# Designing a nanobody against an actinomycete thioesterase

This site on a thioesterase from Actinomycetes poses a problem of mixed chemistry. Its helices present aromatic and aliphatic side chains alongside acidic and basic ones, so a binder must cover greasy surface while leaving charged groups with either water or a suitable partner.

Target sequence: MHIRTVTPKPAARVHLIGFPGAGGSQTHFRRWDSALGPWIRLSVVDPWSLYFAAQAAEVDSLPDLASLLLPELAVSDSRFVLAGHSFGALLAYETARQLDEGRHGDRLAGLVAMAQRAPTTPAPERISHLGDDRLLRFLRDMGGTPEEVFAEPELLDLLLGRLRDEIRLSERYRDTRAEPLDRPLRVYFGDQDSGIAPIEARKWTKSVTGDHVLRTFPGGHFFPFDDFQVVSALLEDTLTKEPLHDIQN

Starting nanobody: QVQLVETGGGLVQAGGSLRLSCAASGSTEDIDEMGWFRQAPGKEREFVATIFLDIPITYYADSVKGRFTISRDNGKNMVYLQMHSLKPEDTAIYYCAADEDYFTFKAEDWDYWGQGTQVTVSS

The two are predicted to dock like this:
Amino acid sequence: MHIRTVTPKPAARVHLIGFPGAGGSQTHFRRWDSALGPWIRLSVVDPWSLYFAAQAAEVDSLPDLASLLLPELAVSDSRFVLAGHSFGALLAYETARQLDEGRHGDRLAGLVAMAQRAPTTPAPERISHLGDDRLLRFLRDMGGTPEEVFAEPELLDLLLGRLRDEIRLSERYRDTRAEPLDRPLRVYFGDQDSGIAPIEARKWTKSVTGDHVLRTFPGGHFFPFDDFQVVSALLEDTLTKEPLHDIQN
Amino acid sequence: QVQLVETGGGLVQAGGSLRLSCAASGSTEDIDEMGWFRQAPGKEREFVATIFLDIPITYYADSVKGRFTISRDNGKNMVYLQMHSLKPEDTAIYYCAADEDYFTFKAEDWDYWGQGTQVTVSS
């Protein structure tokens, strides 16, 4: 399975799904689990499981990548909140769109976009064609990669290959849908994130309409994972400590 | 749930060899990585070796490189640790571990653990 549950929570009625950024791992979002109660199940998209499935299926677009996740969402009766960081914000958005366009759209409870451009705007810089040294700096700046990987050429080459593919899919992605997604939206940005300007938050509201919150937090590109401020704000802004009834079930 | 069962521990003289086996059972479809850790008396559990289950990549702690080999059997959910040139400092309880992610080297980050098997290397 590509969507990996951190802790089984049989009483949970809200399923929070974390989407890691390019070159990332499950580790960043998994830390959120300690801040969540029994009513919210946390799962994280496994970037490696998804990458190997994408290689086997010859995936060449972000929409095709998102389509690999839909079967796992279709078998659940939970209400979904999709929370994406960086690359994962665009993947979460496209997954939300495909979920909404299918027979399970009523299960989509919200979208959280963190540290990423709006899906209708072009990528500000194309870095997928750069040499390994530039991508290595990108990977080190992201954090969360064990030092053992950098010391082992075979492990590093594998991770750089995945990173390059994820960046390429992101750079080629521009949503051209005419109608906005009518679901709750949260757009979170770090005030020290030099790669993404706060004005990008407003552009998201043209792609996703409905109840929305636009917030800036202290920190850089990885601000959602420095402490529990972001997950606490998400609980306040979108999630509840009590069970939500599934209207369609 | 995933259940891990180690076998193959025992007493061996320095310079000798042992082969440890780990059988994984239960809901194993999400396991990406399996590995071995060890814990000597009075010490913290330390990483020994790991193998990725979907691709032929292995990684070893410096202290065991060239002496230990991790391998797997695709048809049986089995992972092996072949140990050669054993030293008294290799004496420990050896734990099989499994994880639902890749590149997991710290013991605290692994999802599933076996009960351990004792390896004792006499001088």

All structures and binding effects here are computed predictions, with no experimental measurements behind them. Numbering runs sequentially along each chain instead of following an antibody scheme. Each candidate makes one substitution in the incumbent, the best design so far, and is judged against it.

## CDR1 charges and the CDR2 face

Would dropping D to N at position 32 from the panel mean missing a better binder?

Result: No, predicted binding declines. In CDR1, binder D32 forms a salt bridge with target R4 while lying near the like charge of target D46. Asparagine keeps the size but removes the charge, and the candidate cannot be placed reliably on the target, so its contacts are unknown.

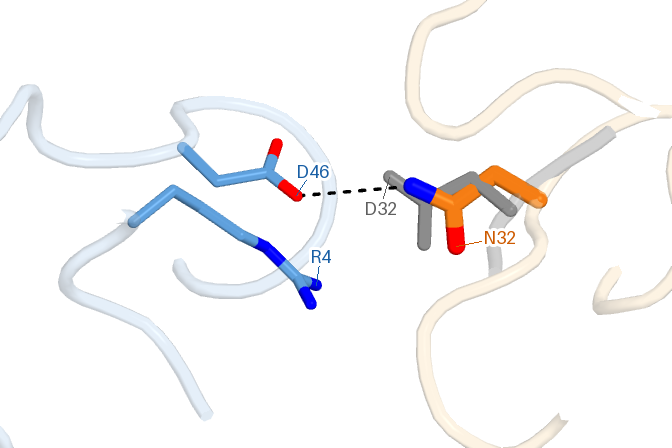
D to N at position 32, with the old side chain in gray, the new one in orange, and target R4 and D46 in blue. The close-ups each come from a single predicted structure, whose polar contacts are dashed; the text counts only contacts that most of the models share.

Is I to V at position 55 neutral as far as binding goes?

Result: No, it is predicted to be beneficial, and this candidate becomes the incumbent. Both side chains rest against target F52 and L158 from CDR2. With valine, binder I57, Y102 and F103 also reach target L158, suggesting that the smaller residue lets its neighbors settle closer.

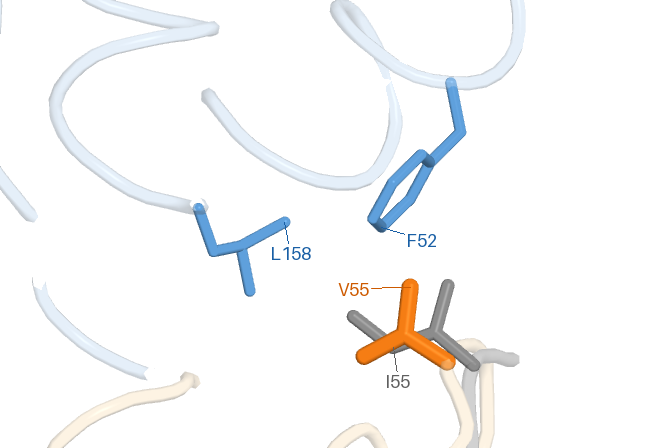
I to V at position 55, with target F52 and L158.

Does Y to M at position 59 give a better, worse or equivalent binder?

Result: A far worse binder, by prediction. Binder Y59 in CDR2 lies against target E148, E152 and L155. Methionine yields no trustworthy model of the complex. A flexible chain may be a poor replacement for a broad, polar-tipped ring on this partly acidic surface.

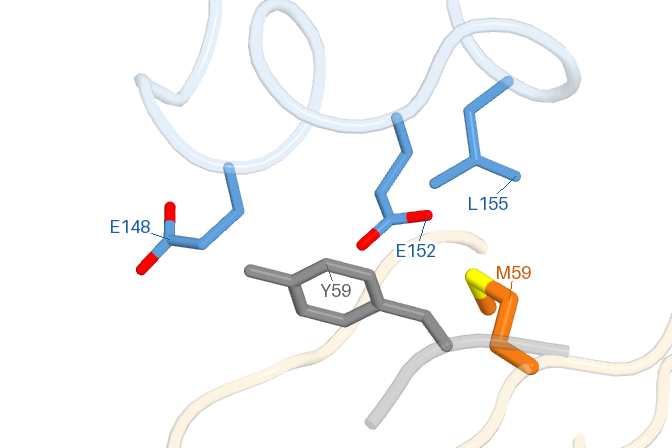
Y to M at position 59, with target E148, E152 and L155.

Would skipping I to L at position 57 mean overlooking a better binder?

Result: Yes, it is predicted to bind better and is carried forward. In CDR2, isoleucine touches target E154 and L158. Leucine keeps both and adds target L155, although the binder's own F52 loses contact with target L158. The shifted branch point probably suits this helix better.

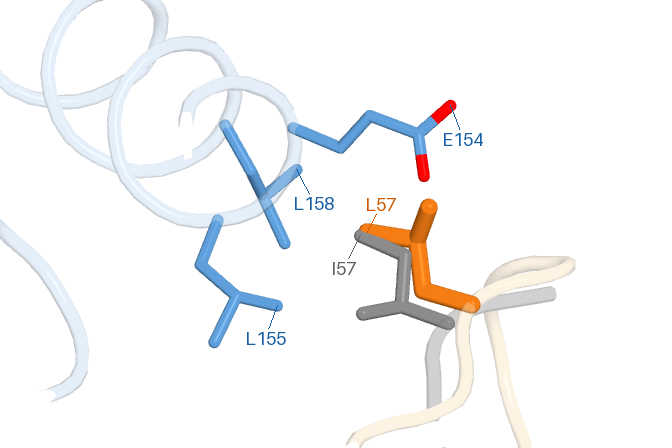
I to L at position 57, with target E154, L155 and L158.

## Around target Q26, D46 and W48

Is D to Y at position 101 a neutral substitution?

Result: No, it is detrimental to modelled binding. Binder D101 in CDR3 sits against target Q26, close to the acidic target D46. Tyrosine still touches Q26 and adds packing and a hydrogen bond with target R30, but binder E100 loses its backbone hydrogen bond to Q26. The ring may disturb the loop more than its new contacts repay.

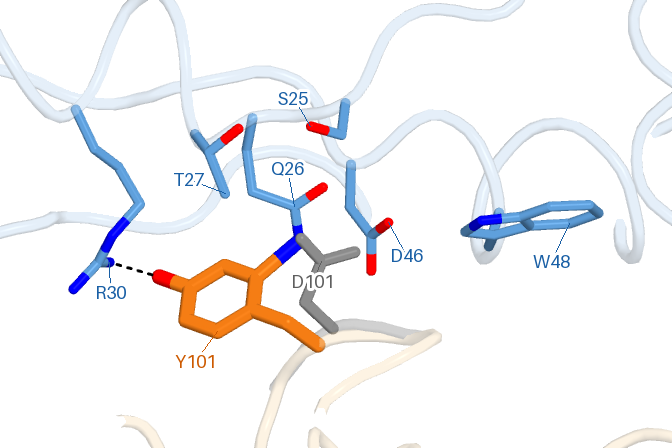
D to Y at position 101, with target Q26, R30 and D46.

Is Y to R at position 102 better, worse or equivalent for binding?

Result: Far worse in the prediction. Binder Y102 in CDR3 nestles against target W48, F52 and L158. Arginine gains a salt bridge to target D46 but keeps only W48 from that group. Binder D30, F103 and F105 also lose contacts with target M1, L159 and V149, respectively. An ion pair apparently cannot replace the aromatic packing.

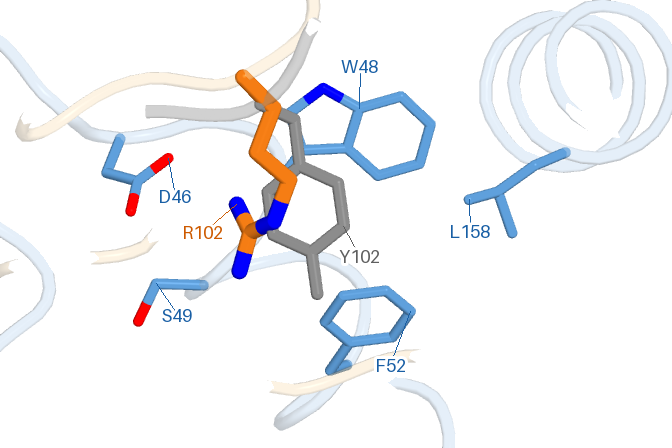
Y to R at position 102, with target D46, W48, F52 and L158.

Would leaving out D to G at position 101 cost the panel a better binder?

Result: No, computed binding falls sharply. Glycine removes the like charge near target D46 but only grazes target Q26. Since tyrosine also loses ground, aspartate's fit seems to outweigh any repulsion, and glycine may additionally loosen CDR3.

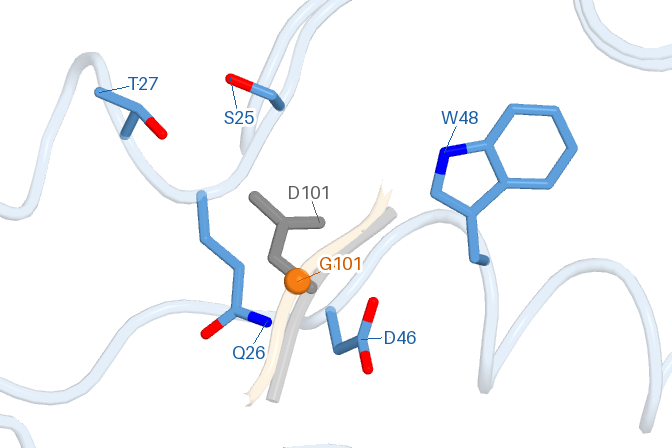
D to G at position 101, with target Q26 and D46.

Does D to R at position 32 leave binding unchanged?

Result: No, it is predicted to be detrimental. Reversing this CDR1 charge creates a salt bridge with target D46 and puts a positive charge beside target R4, the former partner. Binder D30 loses its hydrogen bond to the backbone of target M1, and binder D54 loses contact with target F52. Pairing with R4 appears to be the better arrangement.

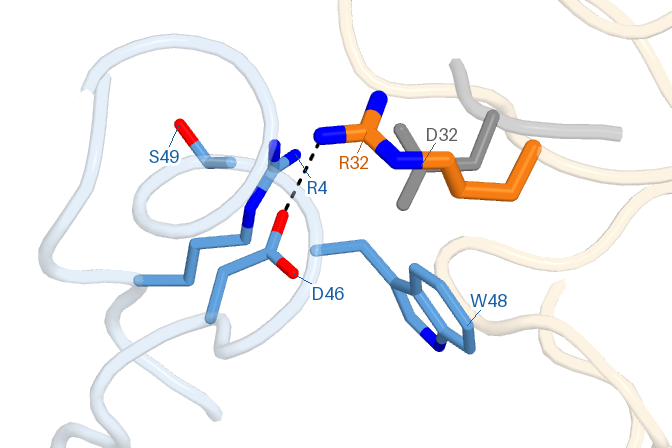
D to R at position 32, with target R4 and D46.

## The polar contacts of CDR3

How does D to A at position 111 compare: better, worse or equivalent?

Result: About equivalent in predicted binding, so the incumbent stays. Binder D111 forms a salt bridge with target R30, whereas alanine has no lasting contact. The bridge may earn little more than it costs to draw both charges away from water.

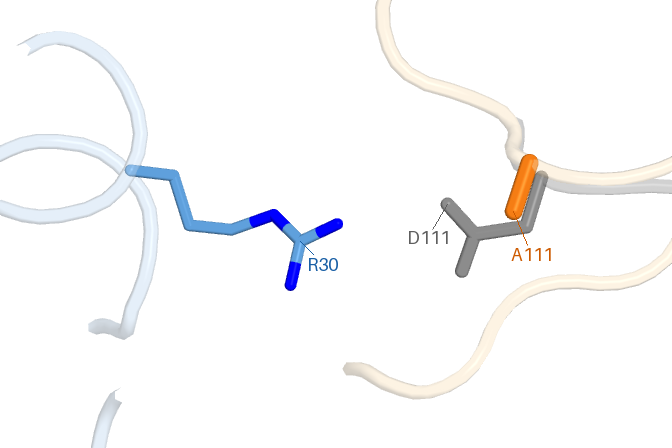
D to A at position 111, with target R30.

Would discarding E to H at position 100 mean losing a better binder?

Result: No, it is expected to bind about the same. Binder E100 makes backbone hydrogen bonds to target R4 and Q26. Histidine keeps the bond to Q26 and leans against R4 instead, while binder D32 loses its salt bridge to R4. The new packing may offset those losses.

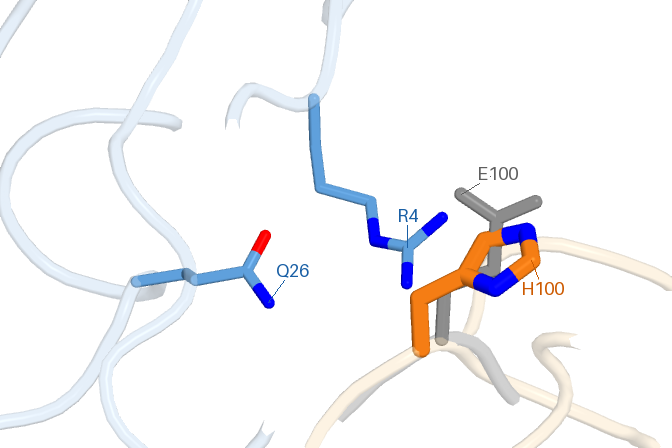
E to H at position 100, with target R4 and Q26.

As far as binding goes, is E to Q at position 100 neutral?

Result: Yes, it is roughly neutral in the model, and E100 stays. Glutamine retains the backbone hydrogen bond to target Q26 but not the one to target R4. Together with histidine, this suggests that the position does not need a negative charge.

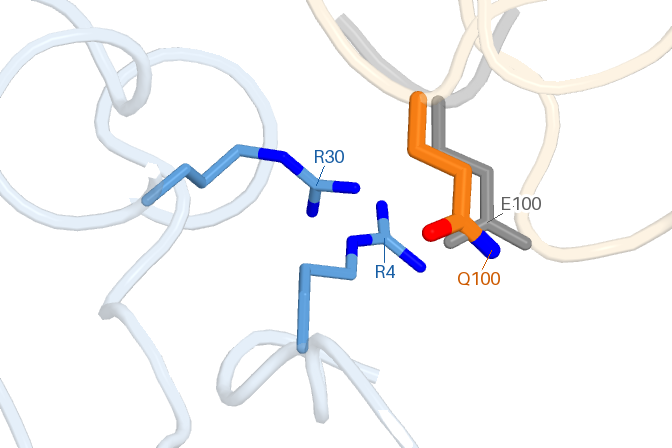
E to Q at position 100, with target R4 and R30.

## The target's N terminus and the binder's loops

Does D to I at position 30 make the binder better, worse or equivalent?

Result: Better, by prediction, and it becomes the incumbent. In CDR1, aspartate forms a salt bridge with target R4 and a hydrogen bond to the backbone of target M1. Isoleucine gives up both but preserves the packing against these residues and the backbone hydrogen bond to R4. Binder F103 also gains contact with target P146. A nonpolar side chain plausibly suits methionine and the hydrocarbon stem of arginine.

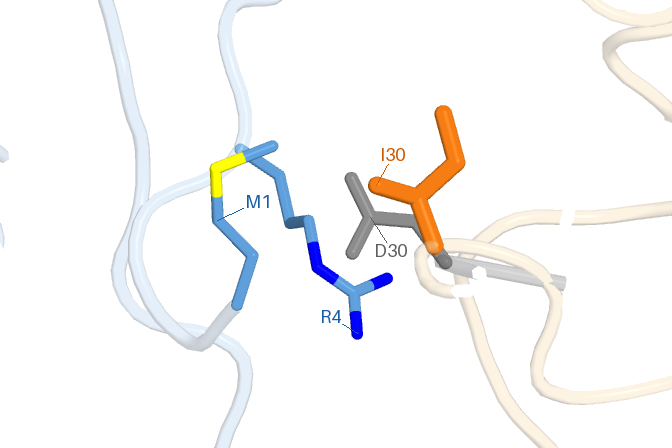
D to I at position 30, with target M1 and R4.

Would omitting T to V at position 104 mean missing a better binder?

Result: No, modelled binding declines. Neither side chain at this CDR3 position holds a steady contact with the target. Binder F103 gains target L158, while binder I30 loses target M1. These shifts do not clearly explain the decline.

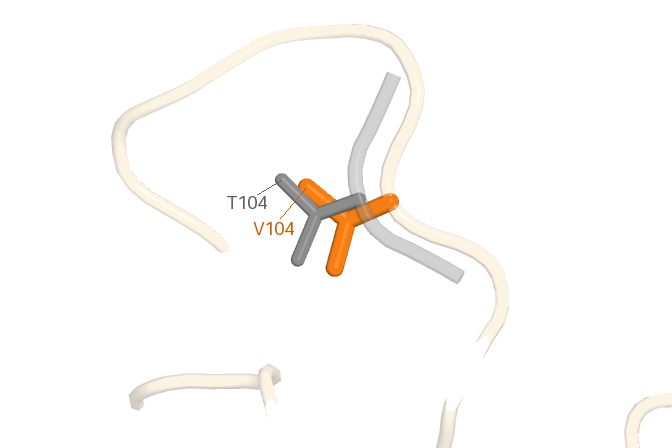
T to V at position 104, with no target residue near enough to be drawn.

Is D to G at position 54 neutral for binding?

Result: No, it is predicted to be strongly detrimental. Binder D54 in CDR2 rests on target F52, which glycine scarcely reaches. Binder I30 also loses target M1, and binder E100 loses its backbone hydrogen bond to target R4. Losses in the other loops suggest that a more flexible CDR2 unsettles the wider interface.

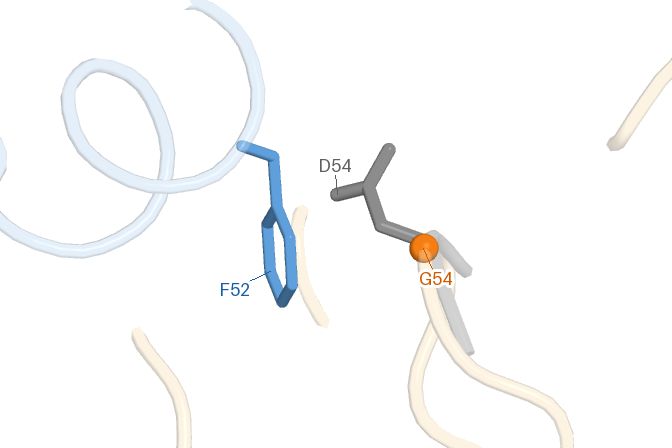
D to G at position 54, with target F52.

Is the candidate with D to G at position 32 a better, worse or equivalent binder?

Result: Worse, as computed. Glycine gives up the salt bridge to target R4 and makes no persistent contact. The contact of binder I30 with target M1 and the backbone bond of binder E100 to R4 disappear, while binder F103 trades target P146 for L158. Asparagine, arginine and glycine all fall short, which points to a preference for aspartate's negative charge.

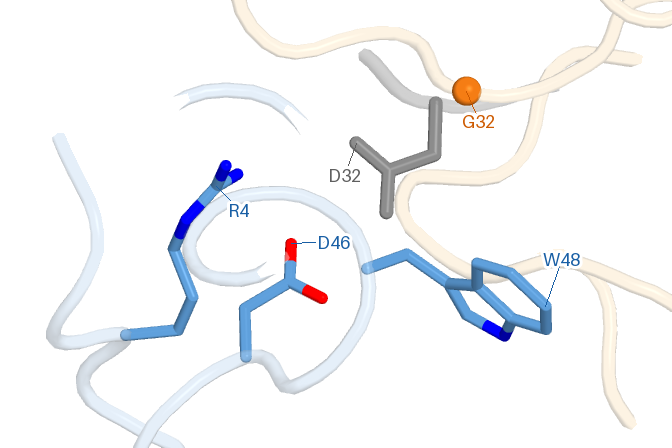
D to G at position 32, with target R4, D46 and W48.

## The whole interface

The best design combines I to V at position 55, I to L at position 57 and D to I at position 30. It is predicted to bind far better than the starting nanobody, and its interface is modelled with confidence.

Final sequence: QVQLVETGGGLVQAGGSLRLSCAASGSTEIIDEMGWFRQAPGKEREFVATIFLDVPLTYYADSVKGRFTISRDNGKNMVYLQMHSLKPEDTAIYYCAADEDYFTFKAEDWDYWGQGTQVTVSS

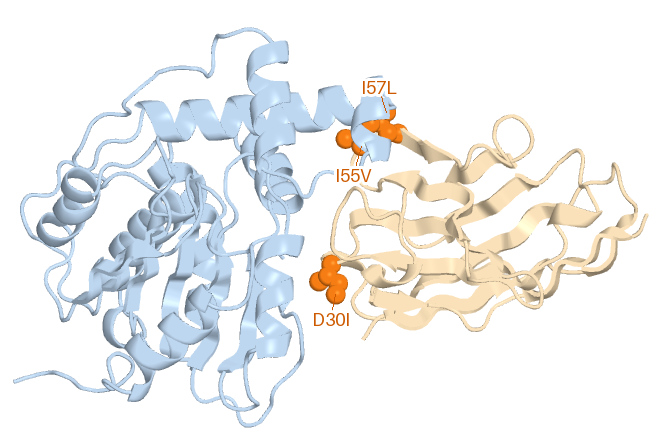
The final complex, with the target in pale blue, the binder in pale orange, and the side chains that differ from the start as orange spheres.

The predictions favor aromatic cover for the target's helices: binder Y102 against target W48, F52 and L158, and binder Y59 against target E148, E152 and L155. Binder F103 and F105 extend that cover, although neither is tested by substitution. Around these rings, the preferred side chains are aliphatic and closely fitted, with valine at binder position 55, leucine at 57 and, by the target's N terminus, isoleucine at 30.

They also favor keeping aspartate at binder positions 32, 54 and 101 and threonine at 104, while the charges at 100 and 111 each appear dispensable. The changes to avoid, on these predictions, are placing glycine where those three aspartates meet the target, removing either tested tyrosine ring, and introducing arginine to pair with target D46 at the expense of existing contacts.